Designing a minibinder against Bacteroidota multiubiquitin

The target is multiubiquitin from Bacteroidota, possibly a single domain of it: MKDFLIDFDGKQIKAIIVNEKNYFGNSPVSHEFSYSYQFIVNNKKFRSNSRDSDLNIGDSICVEYSKTYPNFNRVLTDN

The starting minibinder is: NEEKKVIIPIFIYIINALNDTVDAAEEAMEEEEEEDEETQEALEGIINILNAAKEALEELVEEILED

This is the structural model for those sequences.
């Protein structure tokens, strides 16, 4: 879980679903996948697995990232 | 711990390098006007391997920081 770094200095941003597939089991043979989301911080792209197969390329979602290491990020839920 | 001060930046550097490599692979896929399915599958497989390594390193960094 990536909560420790994000809880310390998290910041919210809109991310876009991009054409980067994450296959279940880490193999294209499974045919089941979810797309990554992407955002930009200080002119650098960061991506993580959305883990939501219902999201499509071009969709916009809200994510939270660590200001110290934006490599650590998570999807914000509406709950 | 003095070792954490050295190890964490090294792992972040590697994670960022993996991310840059994925960027380059995806740009190569987008720039190809004609591509066969075998080439596309190989590139997608490589990207999946690189992203799996990236995620494993991210987990390792998180464990080190939680200590």
């Amino acid at each position: 879980m990536k909560d420790f770094l994000i809880d310390f200095d998290g910041k919210q941003i809109k991310a876009i679903i991009v054409n980067e597939k994450n296959y279940f089991g880490n193999s294209p043979v499974s045919h089941e996948f979810s797309y990554s989301y992407q955002f930009i911080v200080n002119n650098k792209k960061f991506r993580s697995n959305s883990r939501d197969s219902d999201l499509n390329i071009g969709d916009s979602i809200c994510v939270e990232y660590s200001k110290t290491y934006p490599n650590f990020n998570r999807v914000l839920t509406d709950n | 711990n003095e070792e954490k001060k050295v190890i964490i930046p090294i792992f972040i550097y590697i994670i960022n390098a993996l991310n840059d490599t994925v960027d380059a692979a995806e740009e190569a896929m987008e720039e190809e006007e004609e591509e066969d399915e075998e080439t596309q599958e190989a590139l997608e497989g490589i990207i999946n391997i690189l992203n799996a390594a990236k995620e494993a390193l991210e987990e390792l960094v998180e464990e080190i920081l939680e200590d």

All structures and binding outcomes here are computed predictions, not measurements.

Trial 1. True or false: G45S, E55W, E58Q and V61N, all in the binder's second helix, weaken predicted binding relative to the parent (the best design so far). Prediction: True, by a wide margin. In the parent, E58 and V61 rest against target F72, while G45 and E55 only graze the target. The variant cannot be placed reliably. Polar asparagine may suit the aromatic ring less than valine does, but no replacement is tested alone.

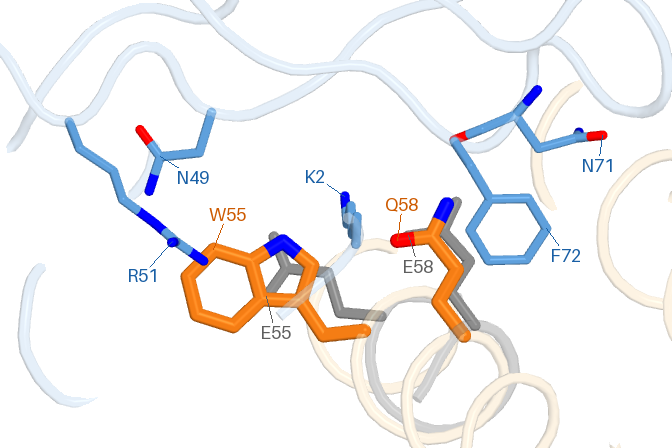
E55W and E58Q overlaid on the parent's pose near target R51 and F72, with old side chains gray, new ones orange and target residues blue. Dashes in these pictures mark polar contacts in a single prediction; only those that persist from model to model count as bonds in the text.

Trial 2. Rate I8L with K54R: helps, hurts or neutral? Prediction: Hurts. Binder I8, in the first helix, lies against target Y69, and binder K54, in the second, hydrogen-bonds to the backbone of target R47. Both replacements are conservative, yet the variant's position is uncertain, so contacts cannot explain the decline.

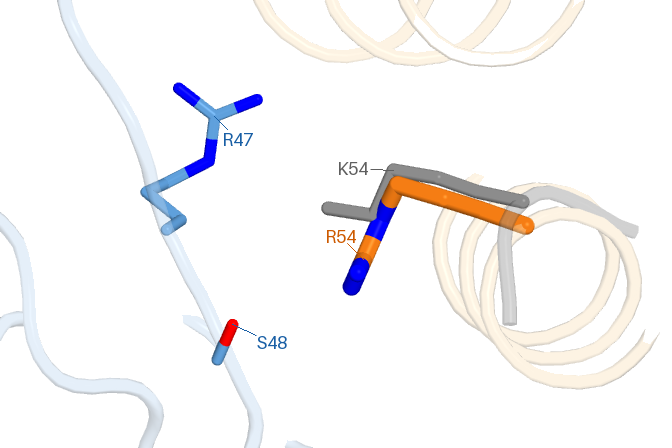
K54R beside target R47 and S48.

Trial 3. Does the variant with D20E, E26R, N51S and E66I retain, exceed or fall short of the parent's predicted binding? Prediction: It falls far short. The parent's D20 forms a salt bridge with target K44, its E26 and N51 meet target E20, and its E66 touches target F4. Arginine could relieve the repulsion at position 26, but no dependable pose emerges to show it.

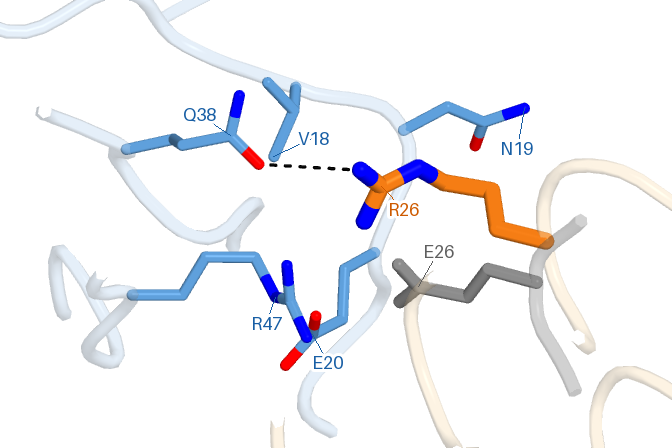
E26R near target N19, E20 and R47.

Trial 4. Do the first-helix replacements I12V and E26D undermine what the parent does well? Prediction: No, the variant keeps pace. The smaller valine holds target Y69 but loses F72. Aspartate remains near the like-charged target E20 and gains a salt bridge with target R47, while binder D20 loses its bridge to target K44. Gains and losses may cancel.

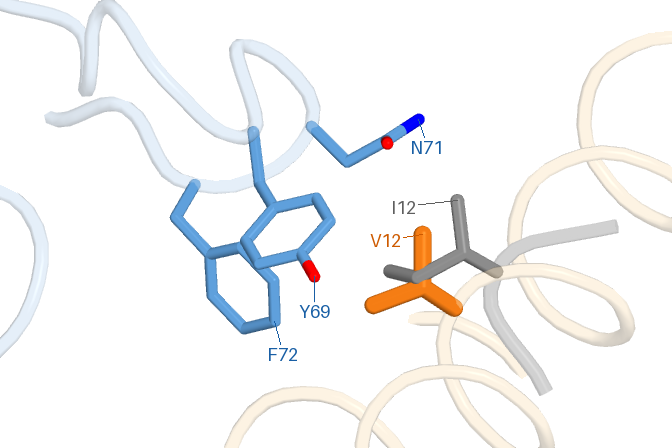
I12V with target Y69, N71 and F72.

Trial 5. Should I prioritize N48S with E58K, both in the second helix? Prediction: Yes, modelled binding rises. Serine keeps asparagine's hydrogen bond to the backbone of target Y23, giving up the one to K21. Lysine lies against target F72, as glutamate did, and adds a hydrogen bond to the backbone of target N71. Its long chain and amine tip may suit both jobs. The pair is carried forward.

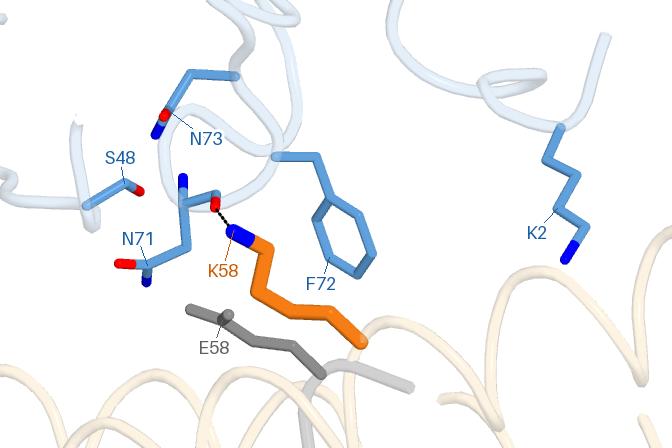
E58K with target S48, N71 and F72.

Trial 6. Is the combination of D23S, E26K, E44Q and K58P favourable or unfavourable? Prediction: Strongly unfavourable. The parent pairs D23 with target R47, holds E26 near target E20, and hydrogen-bonds E44 to target Y23 and K58 to target N71. The variant has no trustworthy pose. Proline may disrupt the second helix, though the other replacements could contribute.

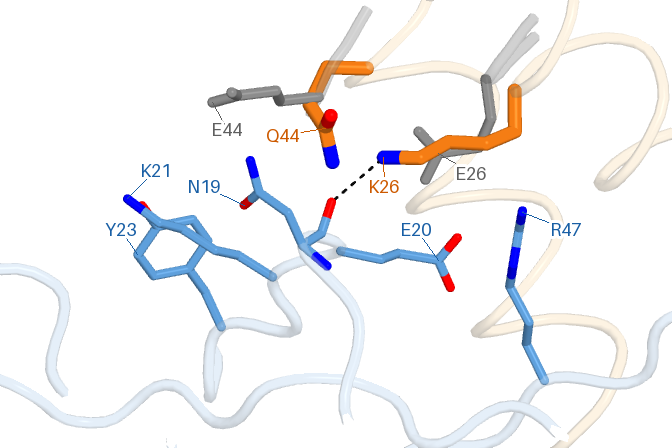
E26K and E44Q near target E20, K21 and Y23.

Trial 7. True or false: the variant with N1D, I8V, F11L and D23T is expected to bind less tightly than the parent. Prediction: True. Binder positions 1, 8 and 11 have no lasting target contact before or after. Threonine gives up aspartate's salt bridge to target R47 and only brushes target K45, while binder E26 bridges to R47 instead. These contacts do not settle the cause.

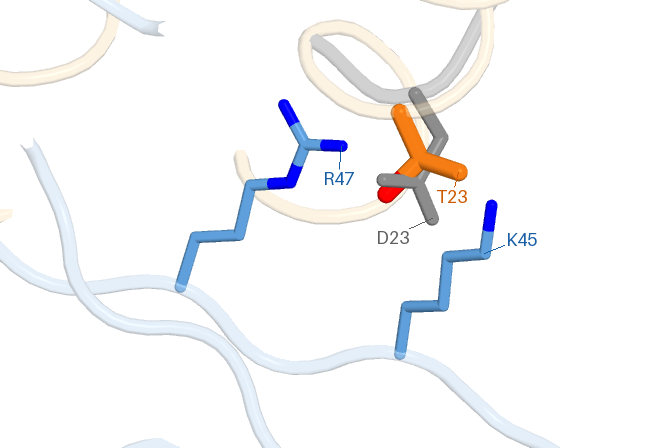
D23T beside target K45 and R47.

Trial 8. Rate M29R with G45H: helps, hurts or neutral? Prediction: Helps. Neither original residue holds a steady target contact. Arginine reaches from the first helix to hydrogen-bond with the backbone of target N19, and histidine, in the second, sets its ring against target Y23 and P28. Either addition could supply the gain by widening the interface. Both join the parent.

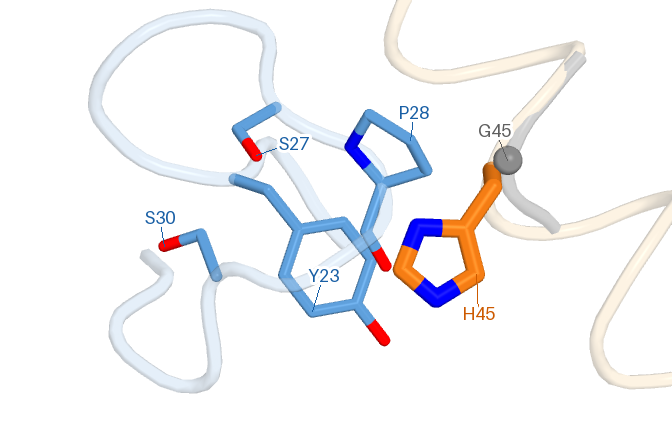
G45H with target Y23 and P28.

Trial 9. Does the variant with N19H, N51M, K58Y and E66Q retain, exceed or fall short of the parent's predicted binding? Prediction: It falls well short. Binder N19, N51 and K58 hydrogen-bond to target K45, E20 and N71 respectively, while binder E66 hardly reaches target K2. No credible pose remains, perhaps because several polar anchors change together.

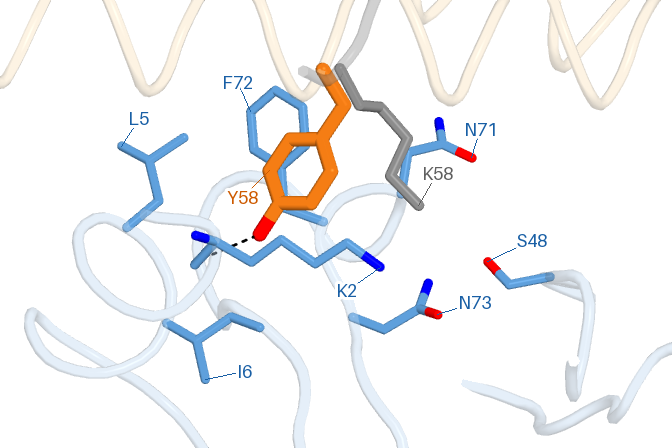
K58Y among target S48, N71 and F72.

Trial 10. Do E44A and I49T, in the second helix, undermine the parent's interface? Prediction: No, computed binding keeps pace. Alanine surrenders glutamate's salt bridge to target K21 and hydrogen bond to target Y23. Binder position 49 has no stable target contact either way. Those glutamate bonds seem dispensable here, although binder E66 gains a possibly compensating bond to the backbone of target M1.

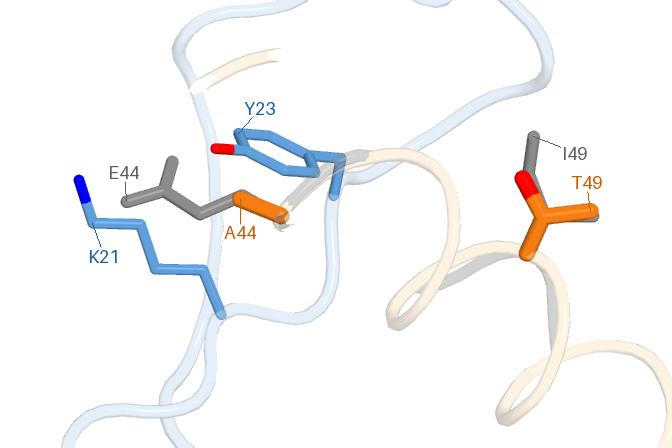
E44A and I49T, with target K21 and Y23.

Trial 11. Should I prioritize A52R with K58L? Prediction: No, modelled binding falls sharply. In the parent's second helix, A52 skims target N26, and K58 engages target N71 and F72. The variant cannot be positioned with confidence. Leucine's side chain cannot hydrogen-bond as lysine's does, and arginine may crowd a spot that fits alanine.

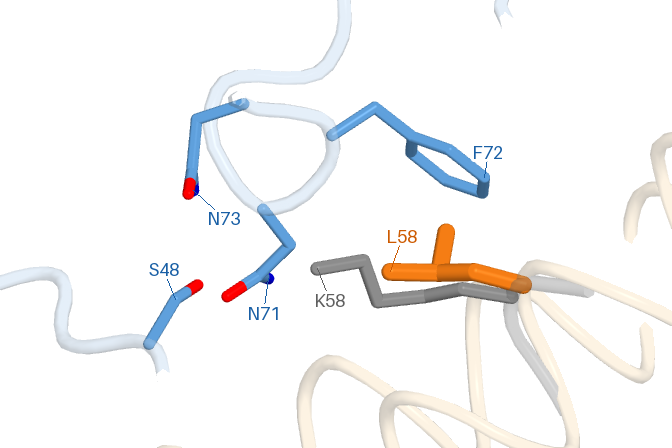
K58L overlaid on the parent's pose near target N71 and F72.

Trial 12. Are D20E, R29T, I47V and E63R together favourable or unfavourable? Prediction: Unfavourable. Glutamate at binder position 20 loses the salt bridge to target K44, and threonine loses arginine's bond to target N19. Valine still touches target E20, while binder position 63 loses a faint contact with target K2. Binder N19 also releases the backbone of target K45. Side-chain length may matter as much as charge.

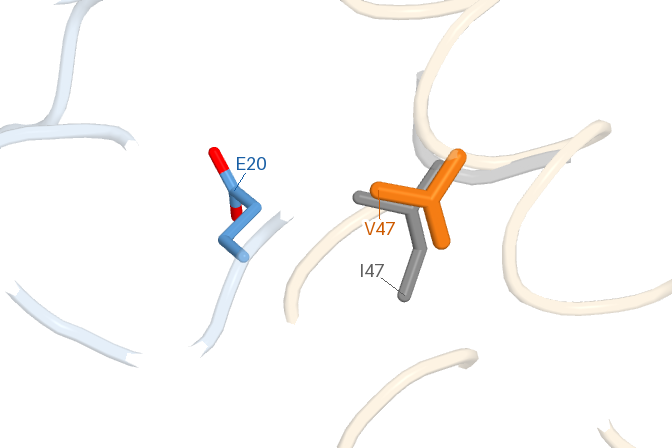
I47V beside target E20.

Trial 13. True or false: A17T, D23T, R29K and H45E lower predicted binding. Prediction: True, substantially. Binder A17 has no regular target contact, but D23 pairs with target R47, R29 bonds to target N19, and H45 rests on target Y23 and P28. Without a reliable variant pose, the responsible replacement is unclear.

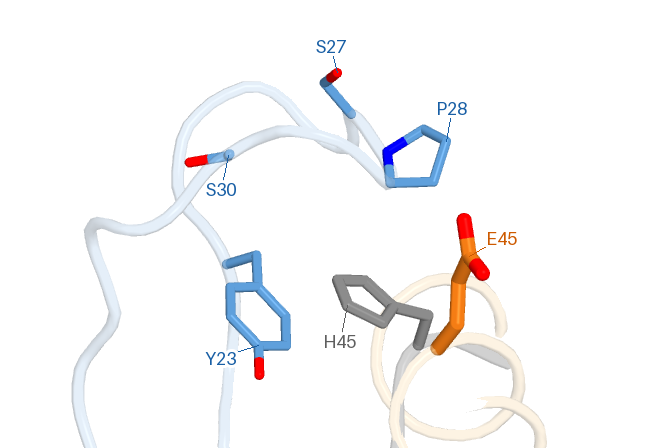
H45E overlaid on the parent's pose near target Y23 and P28.

Trial 14. Rate the first-helix pair N19F and D23N: helps, hurts or neutral? Prediction: Hurts. Phenylalanine spreads across target K45, F46, R47 and N71 but lacks asparagine's bond to the K45 backbone. At binder position 23, the salt bridge to target R47 becomes a hydrogen bond, and binder D20 loses target K44. Extra packing apparently fails to repay the polar losses.

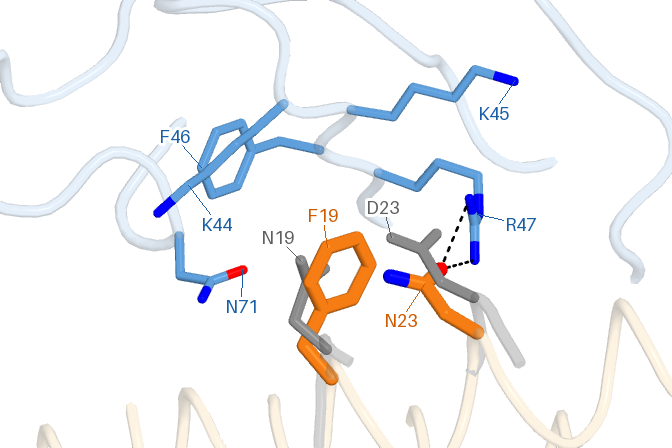
N19F and D23N with target K45, F46, R47 and N71.

Trial 15. Does the variant with V22I, H45F, E55Y and V61F retain, exceed or fall short of the parent's predicted binding? Prediction: It falls far short. The parent's V22 grazes target E20 and R47, its H45 meets target Y23 and P28, its E55 pairs with target R51, and its V61 touches target F72. Every replacement adds bulk, so crowding is plausible, but the pose is too uncertain to tell.

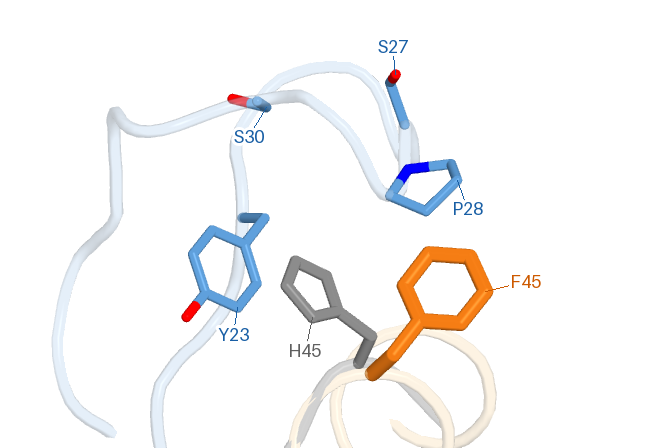
H45F overlaid on the parent's pose near target Y23 and P28.

Trial 16. Do I15L, E26R, S48Y and E55N undermine the parent's interface? Prediction: Yes, severely. Leucine keeps target F72 but loses N71. Arginine forms a salt bridge with target E20, yet sits beside positive target R47, exchanging one repulsion for another. Tyrosine bonds to the backbone of target N26 instead of Y23, and asparagine drops the bridge to target R51. These costs may outweigh the new salt bridge.

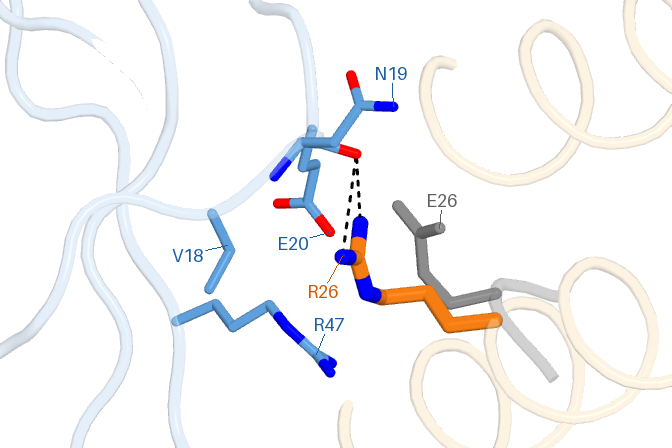
E26R with target N19, E20 and R47.

Trial 17. Should I prioritize D23T, E26S, K54M and E55D? Prediction: Yes, modelled binding rises. Threonine hydrogen-bonds to target R47 in place of a salt bridge, and serine turns the repulsion with target E20 into a hydrogen bond. Methionine loses lysine's bond to the R47 backbone, while aspartate preserves the bridge to target R51. Binder N19 gains hydrogen bonds to target R47. Relieving repulsion may help, but credit belongs to the set, which is kept.

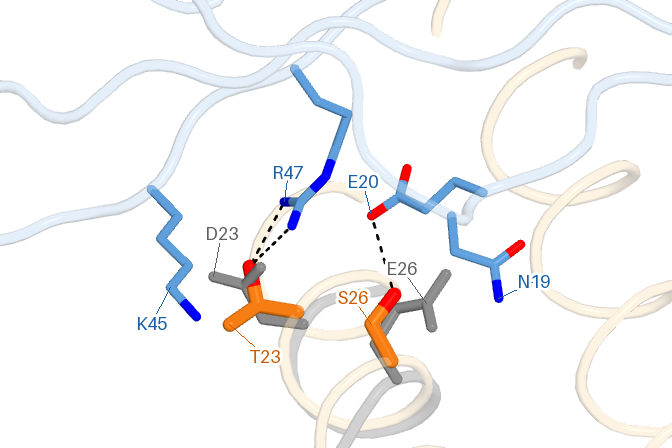
E26S and D23T with target E20, K45 and R47.

The best design combines trials 5, 8 and 17, has a confidently modelled interface, and is predicted to bind far better than the start: NEEKKVIIPIFIYIINALNDTVTAASEAREEEEEEDEETQEALEHIISILNAAMDALKELVEEILED

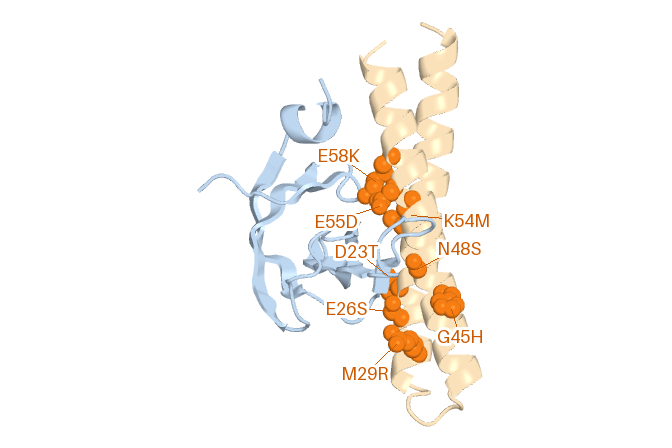
The final complex, with the target pale blue, the binder pale orange and side chains that differ from the start as orange spheres.

What does this target want? The predictions favor aliphatic side chains at binder positions 12, 15, 61 and 65, covering the patch formed by target Y69, F72, F4 and L5. Lysine suits binder position 58, lying against target F72 while bonding to the N71 backbone.

Around that patch, they favor well-placed polar groups. Binder N19 bonds to target K45 and R47, and binder D20 and D55 pair with target K44 and R51. Small, neutral hydrogen-bonding residues fit binder position 26, between oppositely charged target E20 and R47, and position 48, beside the backbone of target Y23. Binder R29 reaches target N19; its companion H45 is not among the final design's main contacts.

The predictions discourage a positive charge at binder position 26, aromatic rings at 19, 55 or 61, and proline or large hydrophobic residues at 58. These cautions are inferences from combined replacements: D23T, for example, appears in both poorer variants and the best design.